Student: A histidine on one of the target's strands sits against the binder's CDR2. What are the two molecules?

Tutor: The target is a DUF6440 domain-containing protein from Bacillota, and the binder is a nanobody, numbered sequentially. Every structure and effect on binding here comes from a computer model, not from measurement.

Student: So these are the starting sequences.

Target: MFKKDSDKNKDSKKRFEEIHSENGVANGNRIIVDNETGVHYLFSWSGYSGGITPLLDKDGKPTIKPINE

Nanobody: QVQLQESGGGLVQAGGSLRLSCTVSGRTSSIYILGWFRQAAGKGREFVAAMYWSTGSAYHTDSVKGRFTISKDSAKNTMYLQMNSLKPEDTAVYYCAHPKDYSITTRPEDYDNWGQGTQVTVSS

The predicted pose of the binder on its target:
């Protein structure tokens, strides 16, 4: 195995990165970006139920960040 | 309402380094992304770099990649731009800005909150 200690906890680059969250007692919203495509998603949950959708701007288009090559 | 204030600009020789700061005040809980733009005399505002405030994950434009590094100190509500290997073409007024949306964007029209700007002058 085996990784070098100098980069501890920096080995993993998450493809799906949570960049924002809002939490109530039994509900919440999260914004997750896909770092391969730049597309943002809204995950919304209440109790045991939840759903995920692309995060759309005011024109109904997906919010997409630029990607480093 | 969020207020942005840049500092750290000045005159520096080519090849030198400078660190800019952007201090955020007001409703800081509404900050999701902060970015740096620059405007050379007679030109439009040009994207430099931006970051997600929560994670520090960043995007830098190609012309500054490897030379400039965006970072933050969350305890001080401050974003930084470390500028190394400065060139005369980096001479500009540097602005920090906050976009309306949850996505990093390189378009100045997508940013609706701007600081006053800080002058960086790189002599040859």

Where do they meet?

Tutor: That histidine is target His40, hydrogen-bonded to binder Tyr52, which also touches target Ile19 and Lys65. Binder Tyr59, also in CDR2, lies along the target's Pro66 to Asn68 loop. In CDR3, Tyr102 meets target His20, Ile31 and Leu55, while Ile104 rests on target Pro66.

Student: What does Y52F+Y59K do to binding?

Tutor: Predicted binding becomes much weaker, with no reliable pose. Phenylalanine lacks the hydroxyl that bonds to target His40, and lysine replaces a ring lying on target Pro66 with a flexible, charged chain. Either could be responsible.

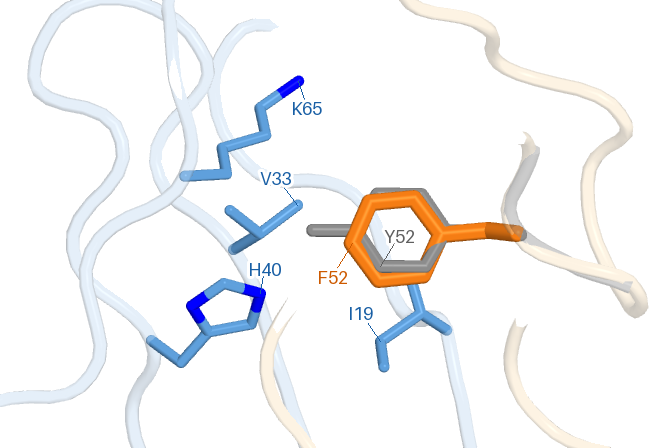
Y52F overlaid on the earlier pose near target Ile19, His40 and Lys65, with the old side chain gray, the new orange and target residues blue. In every panel, a dashed line is a polar contact in that particular model; the discussion ignores those that don't recur across predictions.

Student: How would you rate Y102K+I104V?

Tutor: It hurts badly in the prediction, leaving the placement uncertain. Lysine probably suits the greasy target Ile31 and Leu55 poorly, and valine offers target Pro66 less surface.

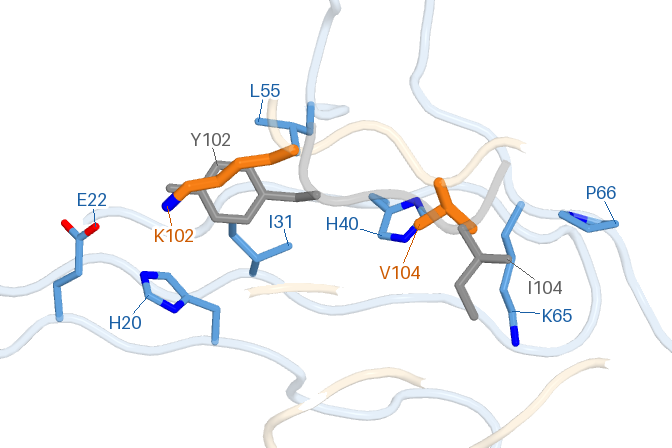
Y102K+I104V overlaid on the earlier pose near target His20, Ile31, Leu55 and Pro66.

Student: Is D101L+I104A likely to be harmful?

Tutor: No, it is predicted to help, and becomes the working design. Binder Asp101 only grazed target Asp57 and Thr63, and neither new residue holds a lasting contact. The pose shifts: binder Tyr32 in CDR1 gains target Ile19 and Ile31, and Tyr59 trades target Ile67 and Asn68 for Lys65. Removing a charge or trimming bulk may allow this reseating.

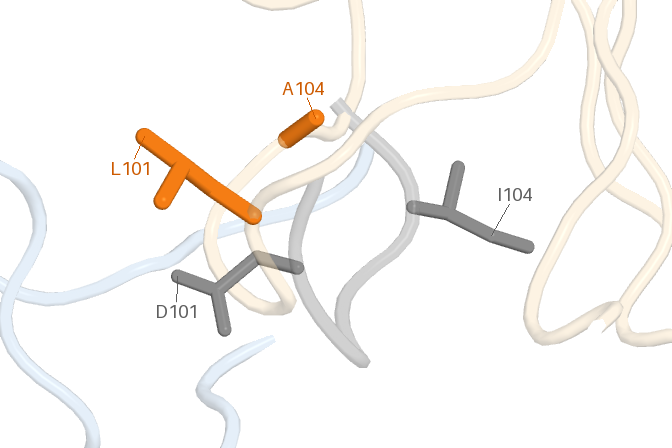
D101L+I104A with the old binder overlaid on the new pose, and no target residue near enough to draw.

Student: Is complex formation favoured by Y59D+S103R?

Tutor: The model strongly disfavours it and finds no convincing arrangement. Aspartate gives up the ring against target Lys65 and Pro66. Arginine could pair with target Asp57, but may be too large for serine's place beside Thr63.

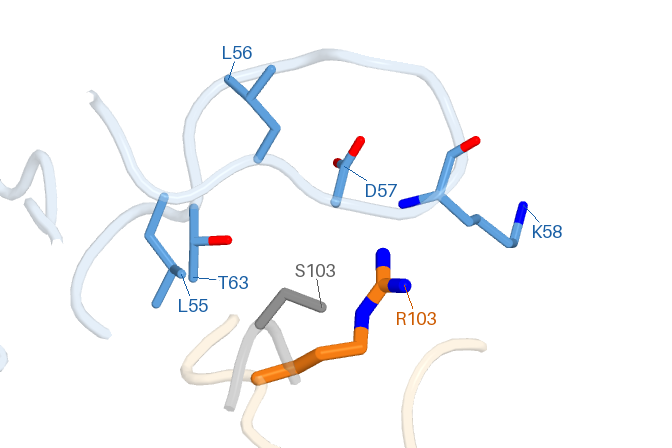
S103R near target Asp57, Lys58 and Thr63.

Student: What follows from Y59R+Y102I?

Tutor: Far weaker predicted binding, without a dependable pose. Arginine brings positive charge toward target Lys65, and isoleucine cannot make Tyr102's current hydrogen bonds to target His20 and Glu22.

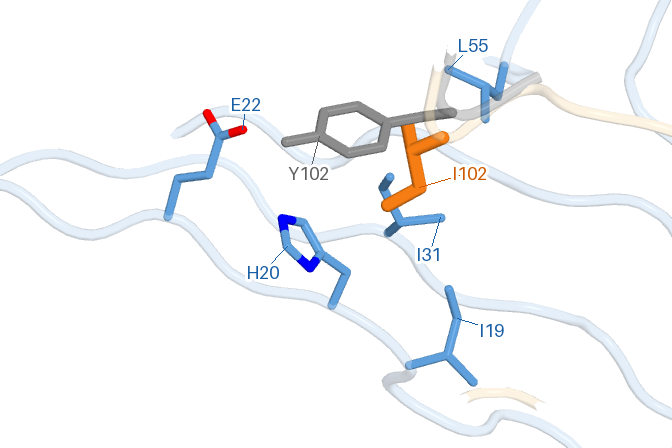
Y102I overlaid on the earlier pose near target His20, Glu22 and Ile31.

Student: Does L101T+S103T help or hurt?

Tutor: It hurts greatly, by the computation. Position 101 still has no stable partner, while Thr103 meets target His40 instead of Asp57 and Thr63. Binder Tyr52 loses its packing on His40, and Tyr32 loses target Ile19 and Ile31, suggesting that the altered CDR3 unsettles the other loops.

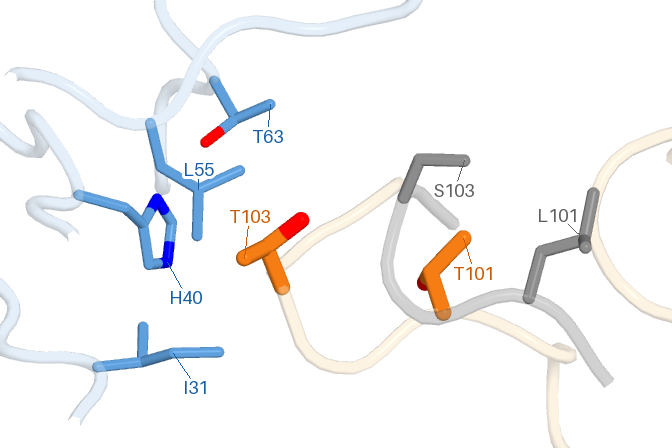
L101T+S103T with the old binder overlaid on the new pose, near target His40, Leu55 and Thr63.

Student: Should I expect harm from Y59L+Y102L?

Tutor: Yes, severe predicted harm, with no trustworthy pose. Leucine is hydrophobic, but has neither the flat face that lay on target Pro66 nor the hydroxyl that reached target Glu22.

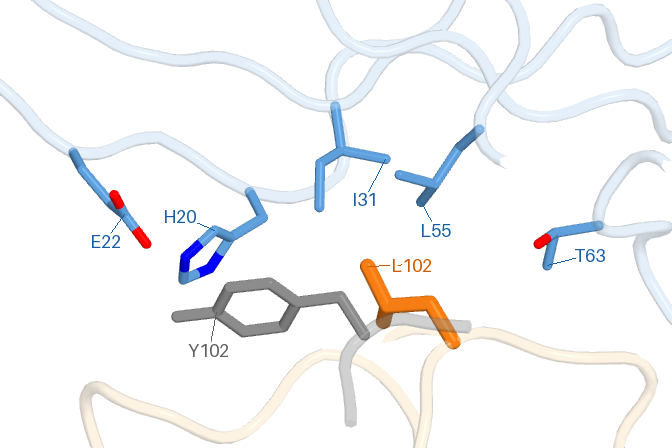
Y102L near target His20, Glu22 and Ile31.

Student: Does S54Q+T106Y favour the complex?

Tutor: The model favours it, so both mutations join the working design. Binder Ser54 bonded to the backbone of target Ile19; the longer glutamine reaches Ser21's backbone and lies against His20. Tyr106 touches target Pro66, as threonine did. Either might supply the gain, which comes despite binder Thr55 leaving target Glu17 and Tyr102 losing its His20 bond.

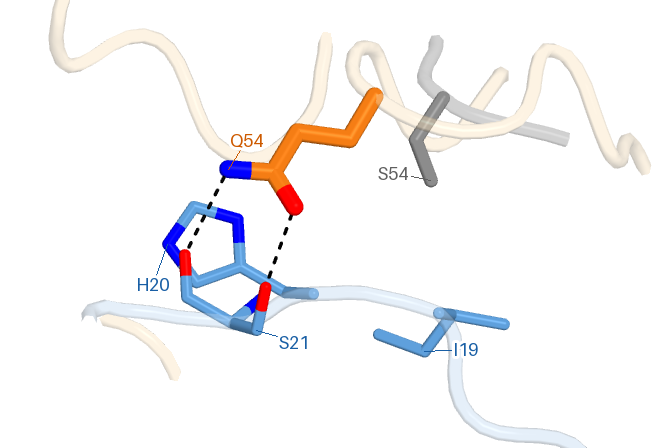
S54Q beside target Ile19, His20 and Ser21.

Student: How does T55S+S103Y affect binding?

Tutor: It is predicted to weaken. Ser55 still touches target Ile19, and Tyr103 still touches target Asp57, but binder Tyr102 comes off target Ile31. The larger ring may displace its neighbour, or threonine's methyl group may be missed.

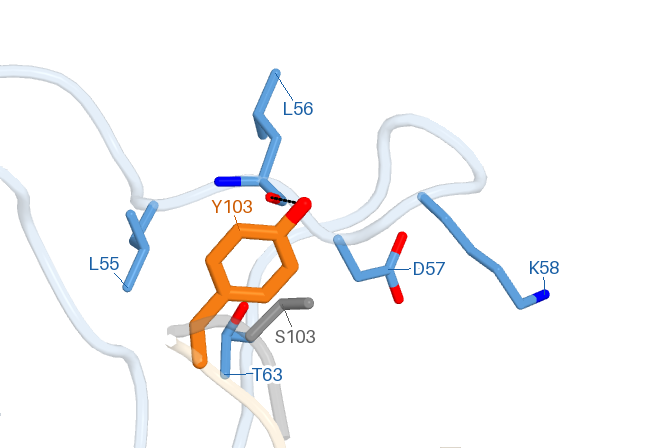
S103Y near target Leu55, Asp57 and Thr63.

Student: What is your rating of Q54H+Y59Q?

Tutor: It is expected to hurt heavily, and no clear pose emerges. The stiffer histidine may miss target Ser21's backbone, while glutamine provides no ring for target Lys65 and Pro66.

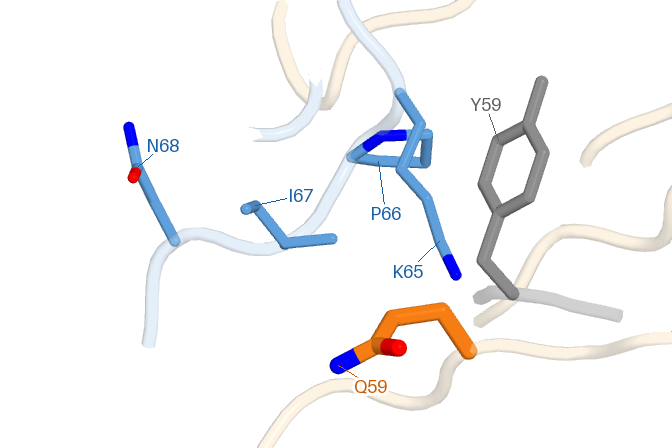
Y59Q beside target Lys65, Pro66 and Asn68.

Student: Is Y102F+Y106G likely to do damage?

Tutor: No, a benefit is predicted, and this becomes the working design. Without its hydroxyl, the ring at 102 leaves target Glu22 and Ile31 for His40, Leu55 and Thr63. Gly106 gives up target Pro66, while binder Ala104 gains a backbone hydrogen bond to target Thr63 and contact with Lys65. Some other contacts go, including binder Thr105's bond to target Ile64. Glycine's flexibility may help CDR3 resettle, but the two contributions cannot be separated.

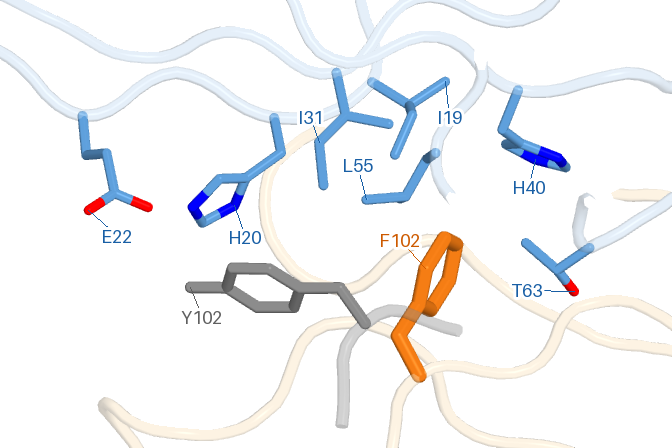
Y102F among target Glu22, Ile31, His40, Leu55 and Thr63.

Student: Is binding favoured by Y52F+Y59F?

Tutor: It is strongly disfavoured in the model, which cannot place the binder reliably. Both rings remain and only the hydroxyls go. Tyr52's bonds to target His40, making it the likelier loss, though Tyr59's may matter too.

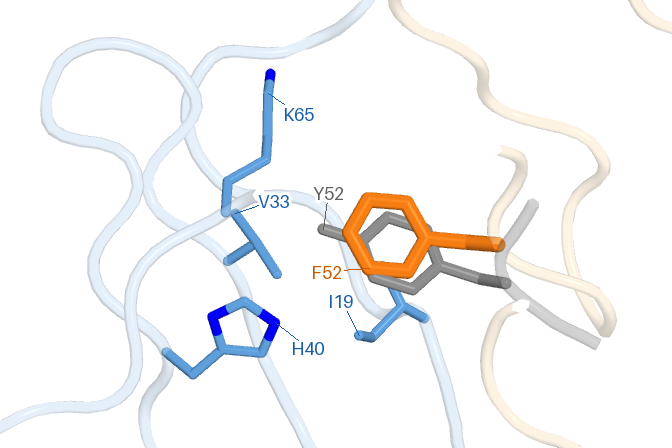
Y52F near target Ile19, Val33 and His40.

Student: What consequence does Q54S+S57T have?

Tutor: Computed binding falls sharply, with no settled pose. Serine is probably too short for glutamine's bond to target Ser21. Binder Ser57 was bonding to target Lys13 and Glu17, and an added methyl may spoil that geometry.

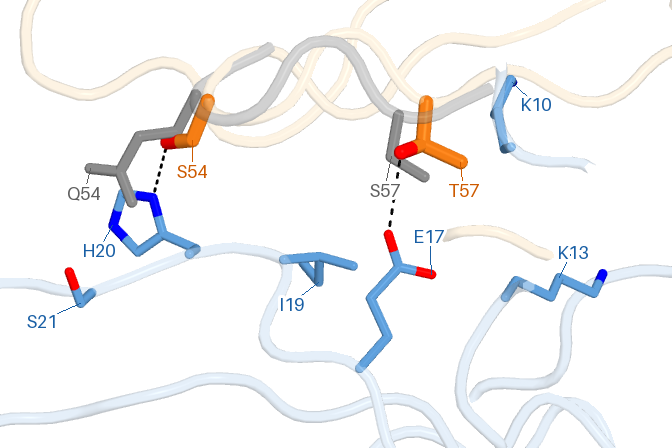
Q54S+S57T near target Lys13, Glu17, His20 and Ser21.

Student: And Q54S+T55M: helpful, hurtful or neutral?

Tutor: It hurts in the prediction. Ser54 exchanges target Ser21 for bonds to Ile19's backbone and His20, and Met55 spreads from target Ile19 onto Glu18 and His20. Those added contacts don't explain the decline. Still, Q54S keeps a pose here, which casts suspicion on S57T in the previous variant.

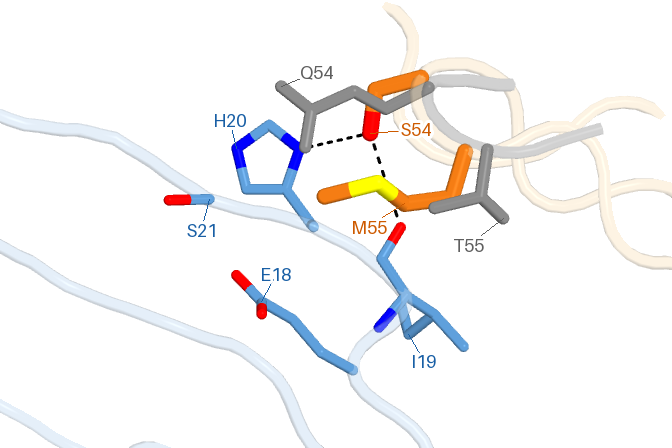
Q54S+T55M along target Glu18, Ile19, His20 and Ser21.

Student: Would F102L+T105V be harmful?

Tutor: Yes, very much so, the model predicts. Leu102 keeps target Leu55 but swaps His40 and Thr63 for Ile31. Val105 presses on target Lys65 and Pro66, where threonine only brushed the loop, and binder Ala104 loses its hold on Thr63 and Lys65. Either mutation could be pulling CDR3 out of register.

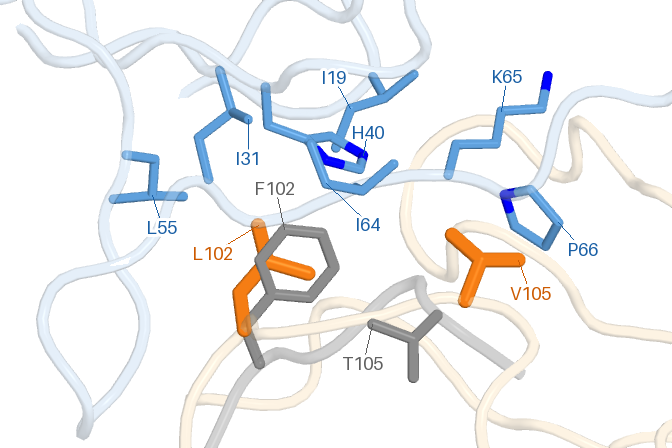
F102L+T105V near target Ile31, His40, Leu55, Lys65 and Pro66.

Student: Is the complex favoured with Y52E+S103D?

Tutor: It is predicted to be heavily disfavoured, with no credible pose. Glutamate puts a charge where a ring covered target Ile19 and His40. Serine 103 hardly touched the target, but aspartate there might be repelled by target Asp57.

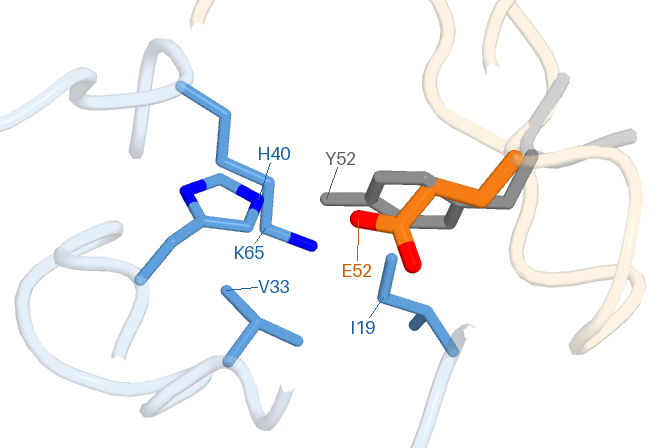
Y52E overlaid on the earlier pose near target Ile19, Val33 and His40.

Student: What happens to binding with Y52L+A104L?

Tutor: It becomes far weaker in the model, and the placement is unresolved. Leu52 cannot hydrogen-bond to target His40, and Leu104 may crowd the close backbone approach to target Thr63.

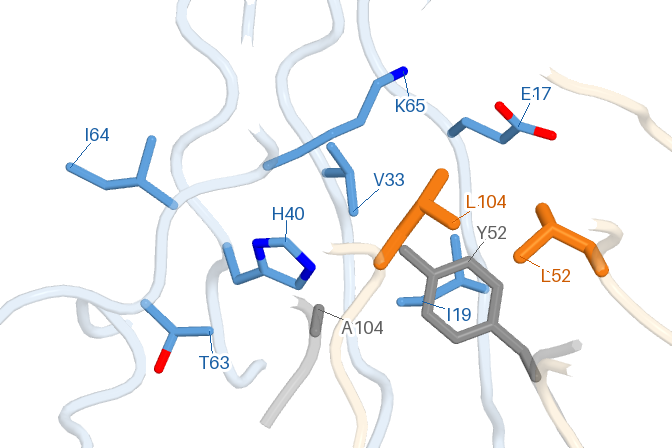
Y52L+A104L near target Ile19, His40, Thr63 and Lys65.

Student: Which design comes out best overall?

Tutor: The one carrying S54Q+D101L+Y102F+I104A+T106G. It has a confident modelled interface and is predicted to bind far better than the start.

Final sequence: QVQLQESGGGLVQAGGSLRLSCTVSGRTSSIYILGWFRQAAGKGREFVAAMYWQTGSAYHTDSVKGRFTISKDSAKNTMYLQMNSLKPEDTAVYYCAHPKLFSATGRPEDYDNWGQGTQVTVSS

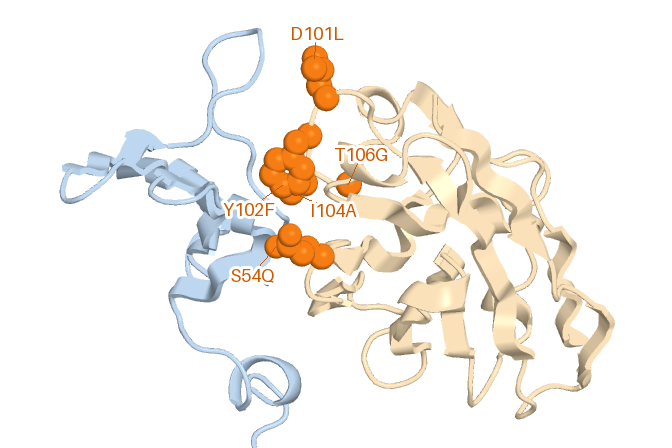
The final complex, with the target pale blue, the binder pale orange and side chains that differ from the start as orange spheres.

Student: So what does this target want from a binder?

Tutor: The predictions favour aromatic rings at three binder positions: Tyr52 on target Ile19 and His40, with its hydroxyl bonding to the histidine; Tyr59 on target Lys65 and Pro66; and Phe102 against target His40, Leu55 and Thr63. Binder Tyr32 adds cover for target His20 and Ile31.

Around these, they favour glutamine at 54 to reach target Ser21's backbone, threonine at 55 on Ile19, and serine at 57 for Lys13 and Glu17. In CDR3, they favour leucine at 101, which ends up against target Lys58, and small residues at 103, 104 and 106, with Ala104's backbone bonding to target Thr63.

They argue against replacing Tyr52 or Tyr59, putting a non-aromatic residue at 102, or adding bulk or charge at 103. Every mutation was tried alongside another, so these preferences are inferred from pairs.